Client: Which surface does the binder cover? The target is a putative metal-binding protein from the Terrabacteria group, possibly just one domain of it.

Target: MQKTINVEGMMCVKCEGRVTKALNALEGVEVIKVSHEENVAVVEAADSVADQTLVDAVVNAGYAAAMA

Starting nanobody: EVQLLESGGGLVQPGGSLRLSCAASGRTSGIIGMGWFRQAPGKGREFVATIELEDGTTYYGDSVKGRFTISRDNSKNTAYLQMNSLRAEDTAVYYCAAYYDDPDDDDEYDAYMYWGQGTQVTVSS

This is the structural model for those sequences.
């Protein structure tokens, strides 16, 4: 199931990399797109993955996150 | 290599104000942004605010928009968080964060995060 996360605080392409790495490390999650210009991360997540798990991963990487 | 010194926390009544400061020292030339996160007892870490040091662009968590203002003084490598209209739910340990990107490192995934030790903010009547 595809989910979109609003992400703020990404300042450069390396920030996109940090968010991508944090989300891909989650079991059952695959990053489709992270864009600091659009302030989004789009993932494919298994039904068992809670929205809060996605949000927590981005926040722990150092960015603002909320489900779209 | 980068040290963050937080100050300004304390006890305040609801509706009151506090100003947090975070001074960076050490190899500060790689810092591209600064901000705050907070953690209340029994809760996960919550994003509060960040500021880009180069152009001053700010970002705020939804729970603090309109009440908190982040600013910076690049000559002092210091960020400030002005917290107004404080509420009991703002009670937390506030951690300063610095976003570090070594300009000599070509690794696109090599942006680091430095954290302060935390300062307690307590909002209670």
């Amino acid at each position: 199931m595809q989910k979109t996360i609003n992400v703020e605080g990404m300042m450069c392409v390396k920030c996109e990399g940090r968010v991508t790495k944090a989300l891909n490390a989650l079991e059952g999650v695959e990053v489709i797109k992270v864009s600091h210009e659009e302030n989004v991360a789009v993932v494919e997540a298994a039904d068992s993955v809670a929205d809060q798990t996605l949000v927590d991963a981005v926040v722990n990487a150092g960015y603002a996150a909320a489900m779209a | 290599e980068v040290q963050l010194l937080e100050s300004g926390g304390g006890l305040v009544q609801p509706g009151g104000s506090l100003r947090l400061s975070c001074a960076a020292s050490g190899r500060t030339s790689g810092i591209i942004g600064m901000g705050w996160f907070r953690q209340a007892p029994g809760k996960g870490r919550e994003f509060v605010a960040t500021i880009e040091l180069e152009d001053g662009t700010t970002y705020y968590g939804d729970s603090v928009k309109g009440r908190f203002t982040i600013s910076r003084d690049n000559s002092k490598n210091t960020a400030y968080l002005q917290m107004n209209s404080l509420r009991a739910e703002d009670t937390a340990v506030y951690y300063c964060a610095a976003y570090y990107d070594d300009p000599d490192d070509d690794d696109e995934y090599d942006a680091y995060m430095y954290w302060g030790q935390g300062t307690q903010v307590t909002v209670s009547s």

Consultant: The site spans two target helices, one bearing K14, C15, R18 and K21, the other V59 to A61. Beside them lie loops carrying G9, M11, C12, G62 and Y63, and strand residues E8 and A64. Numbering is sequential along each chain, including the nanobody. All structures and outcomes here are computed, so any effect on binding is a prediction. The starting nanobody has no reliable placement on the target, and each trial is compared with the incumbent, the best design so far.

Client: The first trial is Y99Q, in the binder's CDR3. How does it fare?

Consultant: It scores below the starting design. An aromatic ring gives way to a flexible amide, but neither version docks convincingly, so contacts cannot explain the drop.

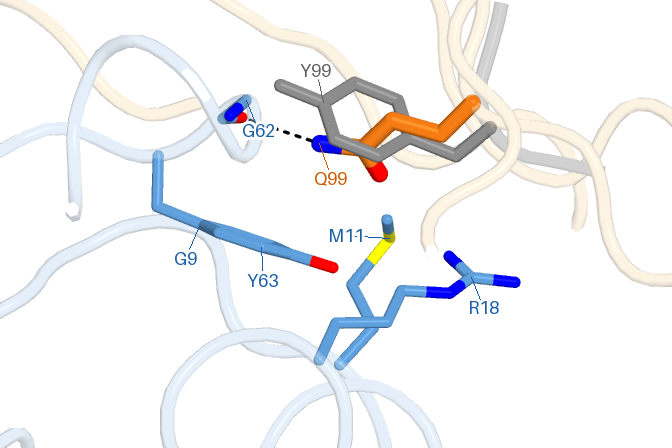
Y99Q near target M11, G62 and Y63, with the old side chain gray, the new one orange and target residues blue. Dashes in these pictures mark polar contacts in a single prediction; the text counts only contacts that most of the models share.

Client: What about Y99F, together with G33S in CDR1?

Consultant: That pair also falls below the start. Phenylalanine keeps the ring without its hydroxyl, and serine adds a small polar side chain. With the placement still uncertain, I cannot blame either.

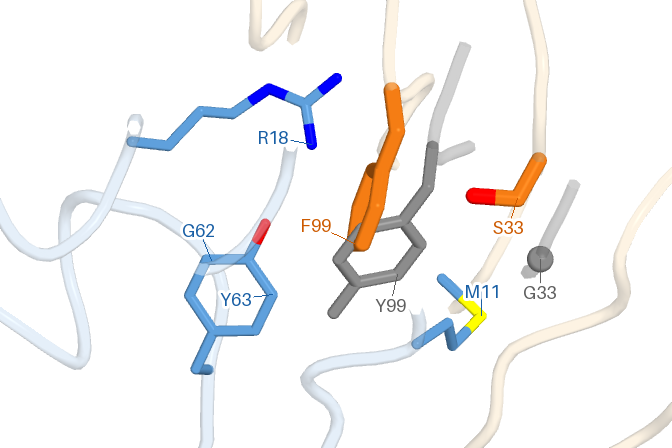
Y99F and G33S, with target M11, R18, G62 and Y63.

Client: And Y59N in CDR2 with A111W in CDR3?

Consultant: The score is below the incumbent's. One position loses a large ring and the other gains one, but no dependable interface emerges to interpret.

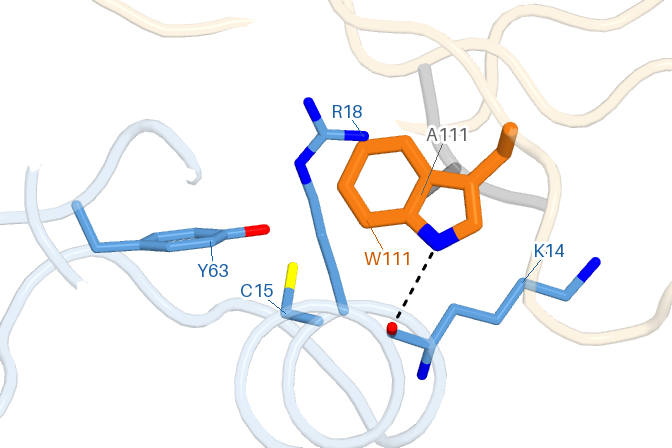
A111W beside target K14, C15, R18 and Y63.

Client: Suppose E52K in CDR2 is combined with D105G in CDR3?

Consultant: It scores about level with the start, which remains the incumbent. Reversing one negative charge and removing another leaves the docking unresolved.

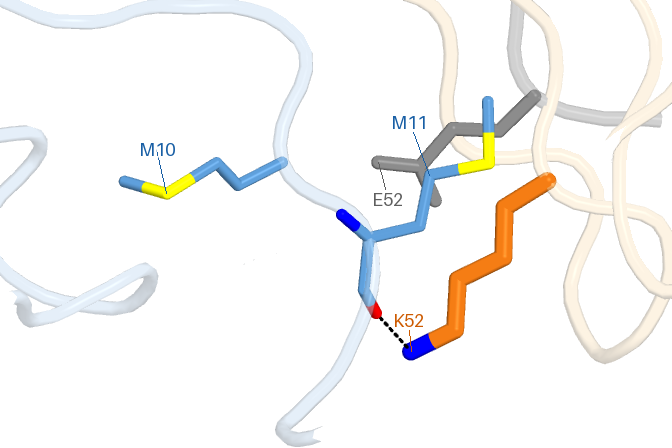
E52K near target M10 and M11.

Client: How do T50N in CDR2 and M113L in CDR3 do?

Consultant: Together they score above the start and become the incumbent. There is now a credible pose. Binder N50 hydrogen-bonds to the backbone of target G9 and rests against target M11, while binder L113 packs against target R18.

An amide suits an exposed backbone, and leucine can lie along the hydrocarbon part of arginine. Either could help settle the nanobody, but they arrive together, so neither gets sole credit.

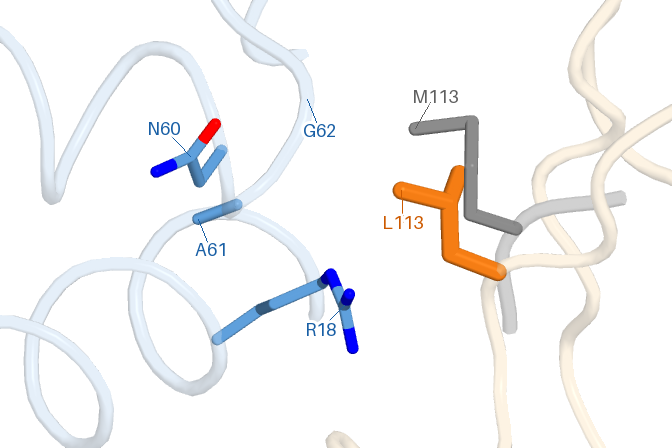
M113L with target R18, N60, A61 and G62.

Client: On that background, what comes of Y59T and the CDR3 substitution Y109W?

Consultant: They score far below the incumbent. Binder Y59 lies against target E8 and G9, and binder Y109 grazes target V13, K14 and G17. After the substitutions, the pose is no longer trustworthy. Lost packing at 59 or excess bulk at 109 could be responsible.

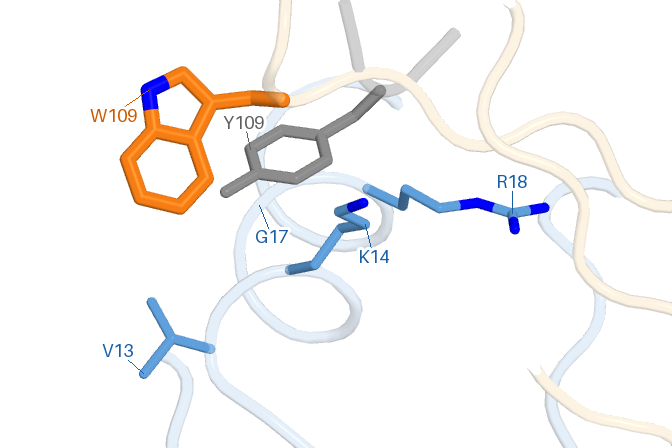
Y109W alongside target V13, K14, G17 and R18.

Client: Does L113E by itself change anything?

Consultant: It drops far below the incumbent. The leucine packs against target R18, whereas the glutamate variant has no reliable pose. An acid beside arginine might look attractive, but I infer that this position needs nonpolar contact more than an opposite charge.

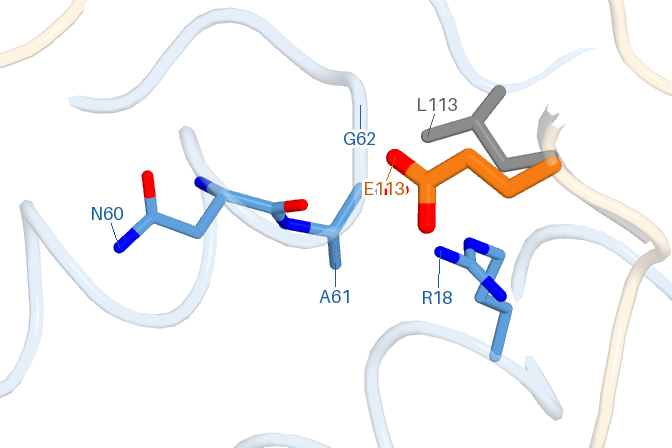
L113E laid onto the earlier design's pose, near target R18, N60, A61 and G62.

Client: What happens with Y59V alone?

Consultant: This one scores above the incumbent and replaces it, joining N50 and L113. Binder V59 packs against target E8 and G9 just as the tyrosine does, so the contacts do not explain the gain. A compact nonpolar group may simply fit better. Asparagine and threonine here come with other substitutions, so they cannot confirm that.

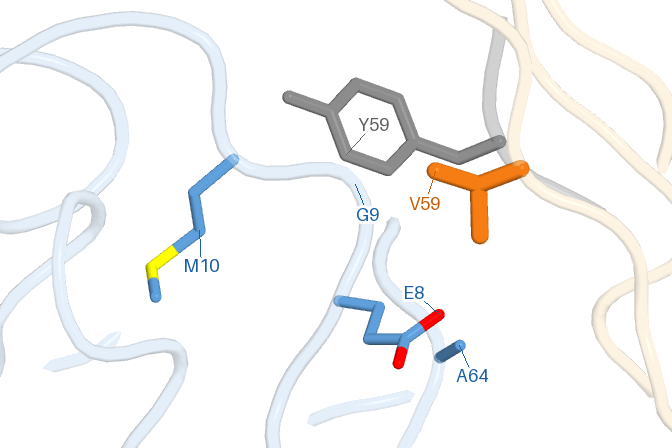
Y59V next to target E8, G9, M10 and A64.

Client: How about D101Y and E108D, both in CDR3?

Consultant: The result is below the incumbent. Binder D101 packs against target K14 and forms a salt bridge with it. Tyrosine keeps the packing and adds a hydrogen bond to the backbone of target C15, but gives up the charge pair. Binder E108 has a backbone hydrogen bond to K14, while D108 makes no lasting contact, and binder A111 stops packing on K14 too. The new bond apparently cannot repay these losses around the lysine.

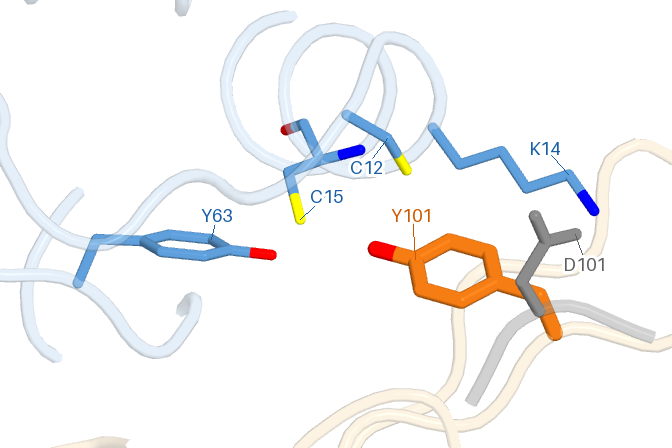
D101Y with target C12, K14, C15 and Y63.

Client: And N50E paired with A111S?

Consultant: That lands far below the incumbent. Binder N50 bonds to the backbone of target G9 and touches M11. Binder A111 shares a backbone-to-backbone hydrogen bond with target K14 and packs against K14 and C15. The variant has no dependable placement. Glutamate cannot donate a hydrogen bond as asparagine can, and serine makes a nonpolar contact polar, so either could be at fault.

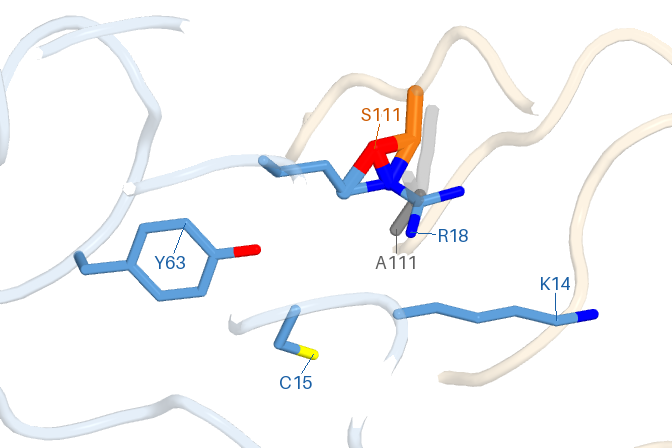
A111S near target K14, C15, R18 and Y63.

Client: What does D105S do?

Consultant: It scores below the incumbent. Binder D105 makes a backbone hydrogen bond to target K14, while serine only brushes that residue. The aspartate may help hold the loop in shape, or its charge may suit the nearby lysine.

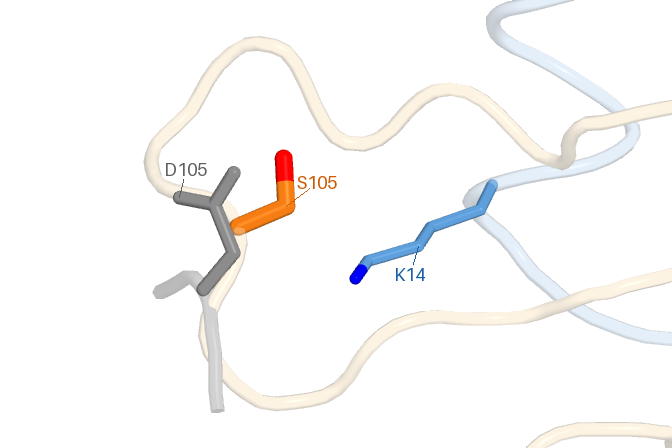
D105S beside target K14.

Client: How does I32L, in CDR1, compare?

Consultant: Its score is far below the incumbent's. Binder I32 packs against target M11, and with leucine the docking becomes uncertain. The two are equally large and similarly hydrophobic, which suggests that isoleucine's branching near the backbone matters for the fit or the loop's shape.

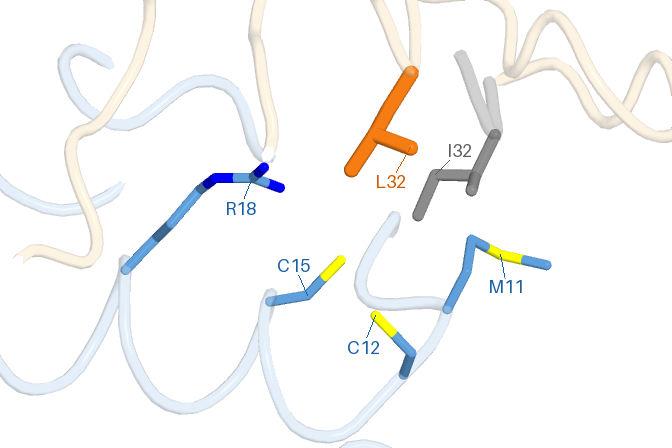
I32L with target M11, C12, C15 and R18.

Client: What of A111L with Y112E, neighbours in CDR3?

Consultant: They score above the incumbent, and both are carried forward. Binder L111 keeps alanine's packing against target K14 and C15, while the backbone hydrogen bond shifts from K14 to target R18. Position 112 only skims R18, as either tyrosine or glutamate. Leucine may fill the space along the helix better, and glutamate may suit its positive charge, but their contributions are not separated.

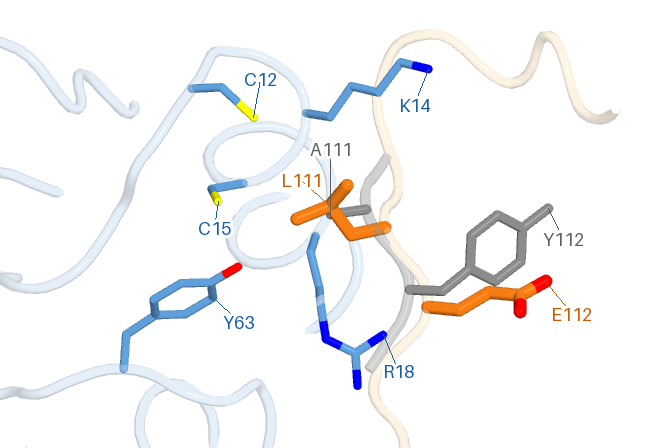
A111L and Y112E near target C12, K14, C15, R18 and Y63.

Client: From there, how do G33F and E52W fare?

Consultant: Far below the incumbent. Binder G33 hardly meets target M11, whereas F33 packs against M11, C15 and Y63. Binder W52 keeps the glutamate's contact with M11 and adds target C12. However, binder Y99 loses its packing on M11, so the new rings may be crowding out an existing partner.

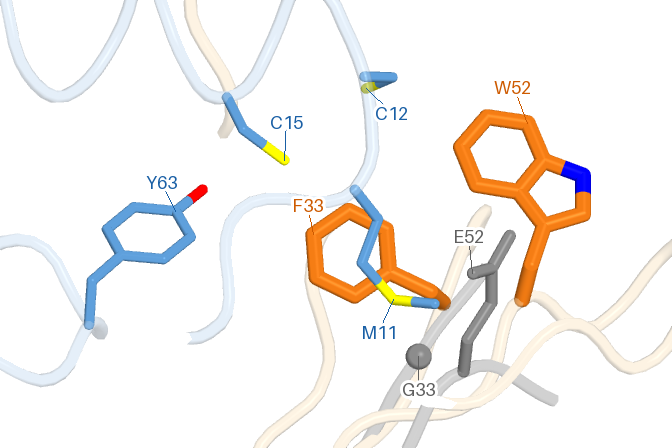
G33F and E52W with target M11, C12, C15 and Y63.

Client: What if G33F comes with the CDR3 substitution E108P?

Consultant: Again the score falls far below the incumbent. Binder F33 reaches target M11 and C15, while binder E52 and Y99 both lose M11. Position 108 stays peripheral: glutamate grazes target K14, and proline grazes V13 and K14. The disruption around M11 looks the likelier cause.

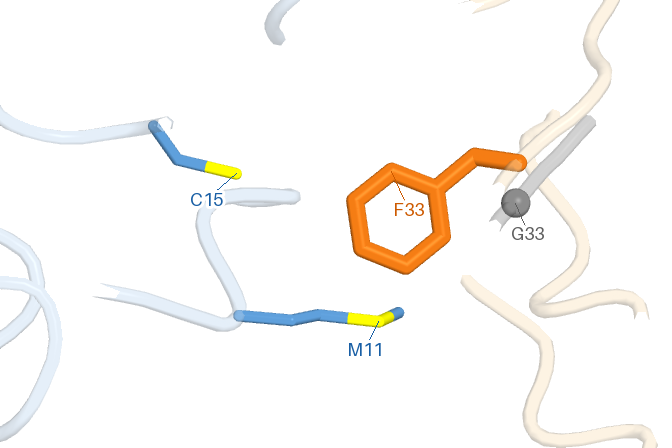
G33F beside target M11 and C15.

Client: And G33F with P103E, in CDR3?

Consultant: This too scores far below the incumbent. Neither residue at 103 has a persistent target contact. Binder F33 presses against target M11, C12 and C15. Binder T57 gains packing on M11, but binder N50 and Y99 lose theirs, so the methionine's surroundings are again rearranged.

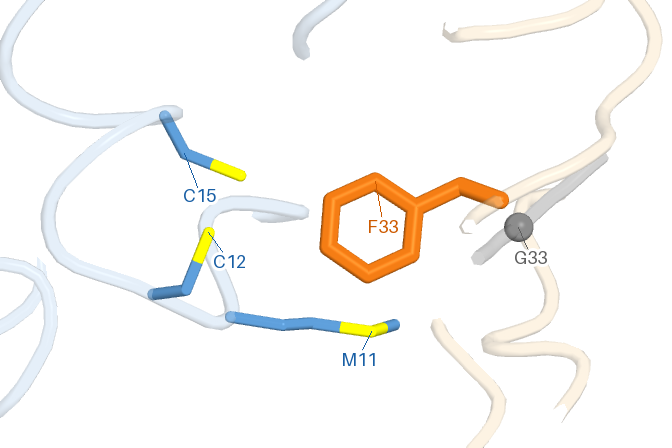
G33F near target M11, C12 and C15.

Client: What does G33F do alone?

Consultant: It scores far below the incumbent, so this substitution is enough for a large drop. The ring packs against target M11, C12 and C15, and binder V59 picks up M11, while binder E52 and Y99 lose it. Every G33F variant separates Y99 from M11. I infer that glycine leaves room for the methionine to sit among its partners, and that the ring's extra contacts cannot replace that arrangement.

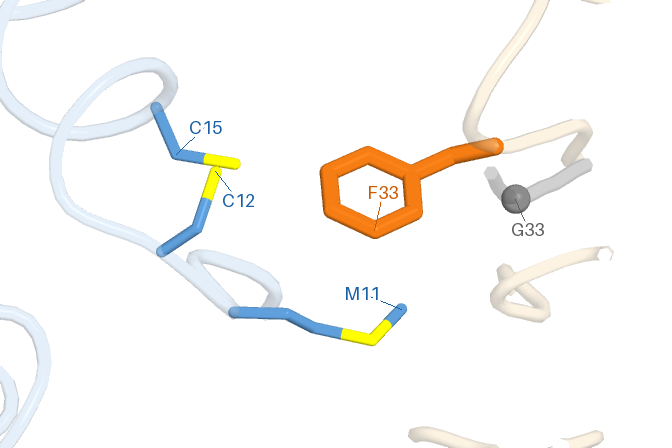
G33F with target M11, C12 and C15.

Client: And E108P alone?

Consultant: It roughly ties with the incumbent, which stays. Proline lightly touches target V13 and K14, where glutamate only grazes K14. The salt bridge from binder D110 to target K21 disappears at little apparent cost, suggesting that it is dispensable here.

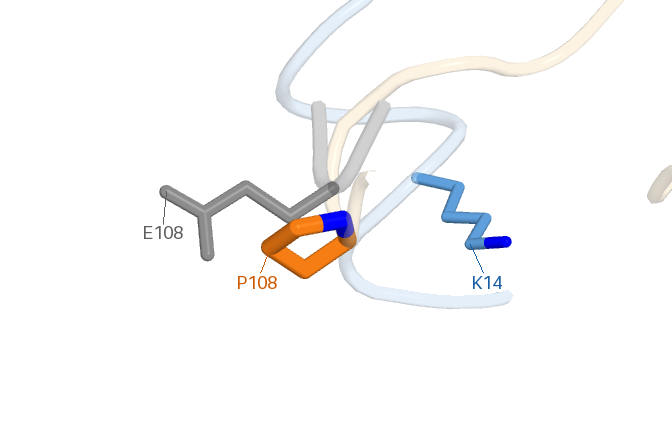
E108P next to target K14.

Client: How does Y99L turn out?

Consultant: It sits far below the incumbent. Binder Y99 packs against target M11, G62 and Y63 and hydrogen-bonds to the backbone of G62. Leucine retains only Y63. Elsewhere, binder L113 loses target R18, and binder D110 loses target K21. Tyrosine's ring and hydroxyl seem to tie the two target loops to the binder. That fits the earlier drops with glutamine and phenylalanine, although those lack reliable poses and the phenylalanine comes with G33S.

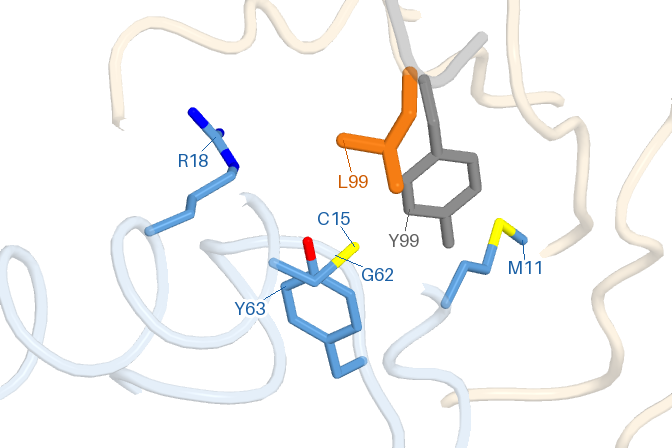
Y99L among target M11, C15, R18, G62 and Y63.

Client: Which design is best overall?

Consultant: The one carrying T50N, Y59V, A111L, Y112E and M113L. It scores far above the start and has a confidently predicted interface.

Final sequence: EVQLLESGGGLVQPGGSLRLSCAASGRTSGIIGMGWFRQAPGKGREFVANIELEDGTTVYGDSVKGRFTISRDNSKNTAYLQMNSLRAEDTAVYYCAAYYDDPDDDDEYDLELYWGQGTQVTVSS

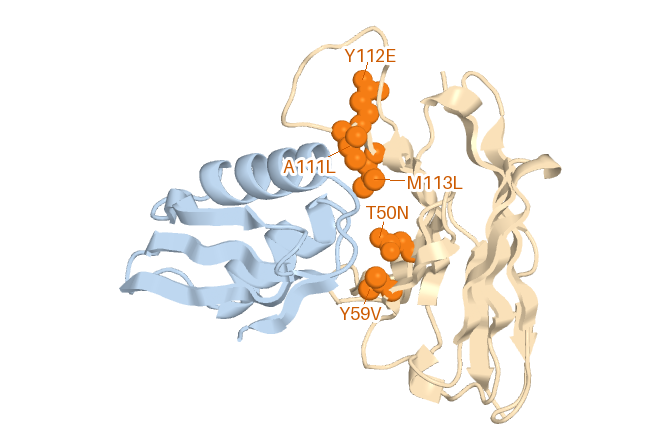
The final complex, with the target pale blue, the binder pale orange and side chains that differ from the start as orange spheres.

Client: So what does this target want from a binder?

Consultant: The predictions favor a close fit around target M11, supplied by binder I32, N50, E52 and Y99, with glycine at 33 leaving space. They favor tyrosine at 99, reaching the backbone of target G62, and an amide at 50, reaching that of target G9. A compact valine at binder 59 suits target E8 and G9.

Along the charged helix, the preferred design mixes packing with charge pairing. Binder L111 lies against target K14 and C15, and binder L113 against target R18. Binder D101 pairs with K14, binder D110 pairs with R18 and K21, and binder Y109 bonds to R18 backbone to backbone. Aspartate is also preferred to serine at binder 105.

The framework contributes too, though no trial tests it: binder F37 and R45 cover target V59, with F37 also on G62, and binder F47 covers target Y63 and A64.

On these predictions, avoid a bulky ring at binder 33, an acid at 113, and leucine at 32 or 99. Position 108 tolerates proline, but added contacts are unlikely to help if they displace the residues around target M11.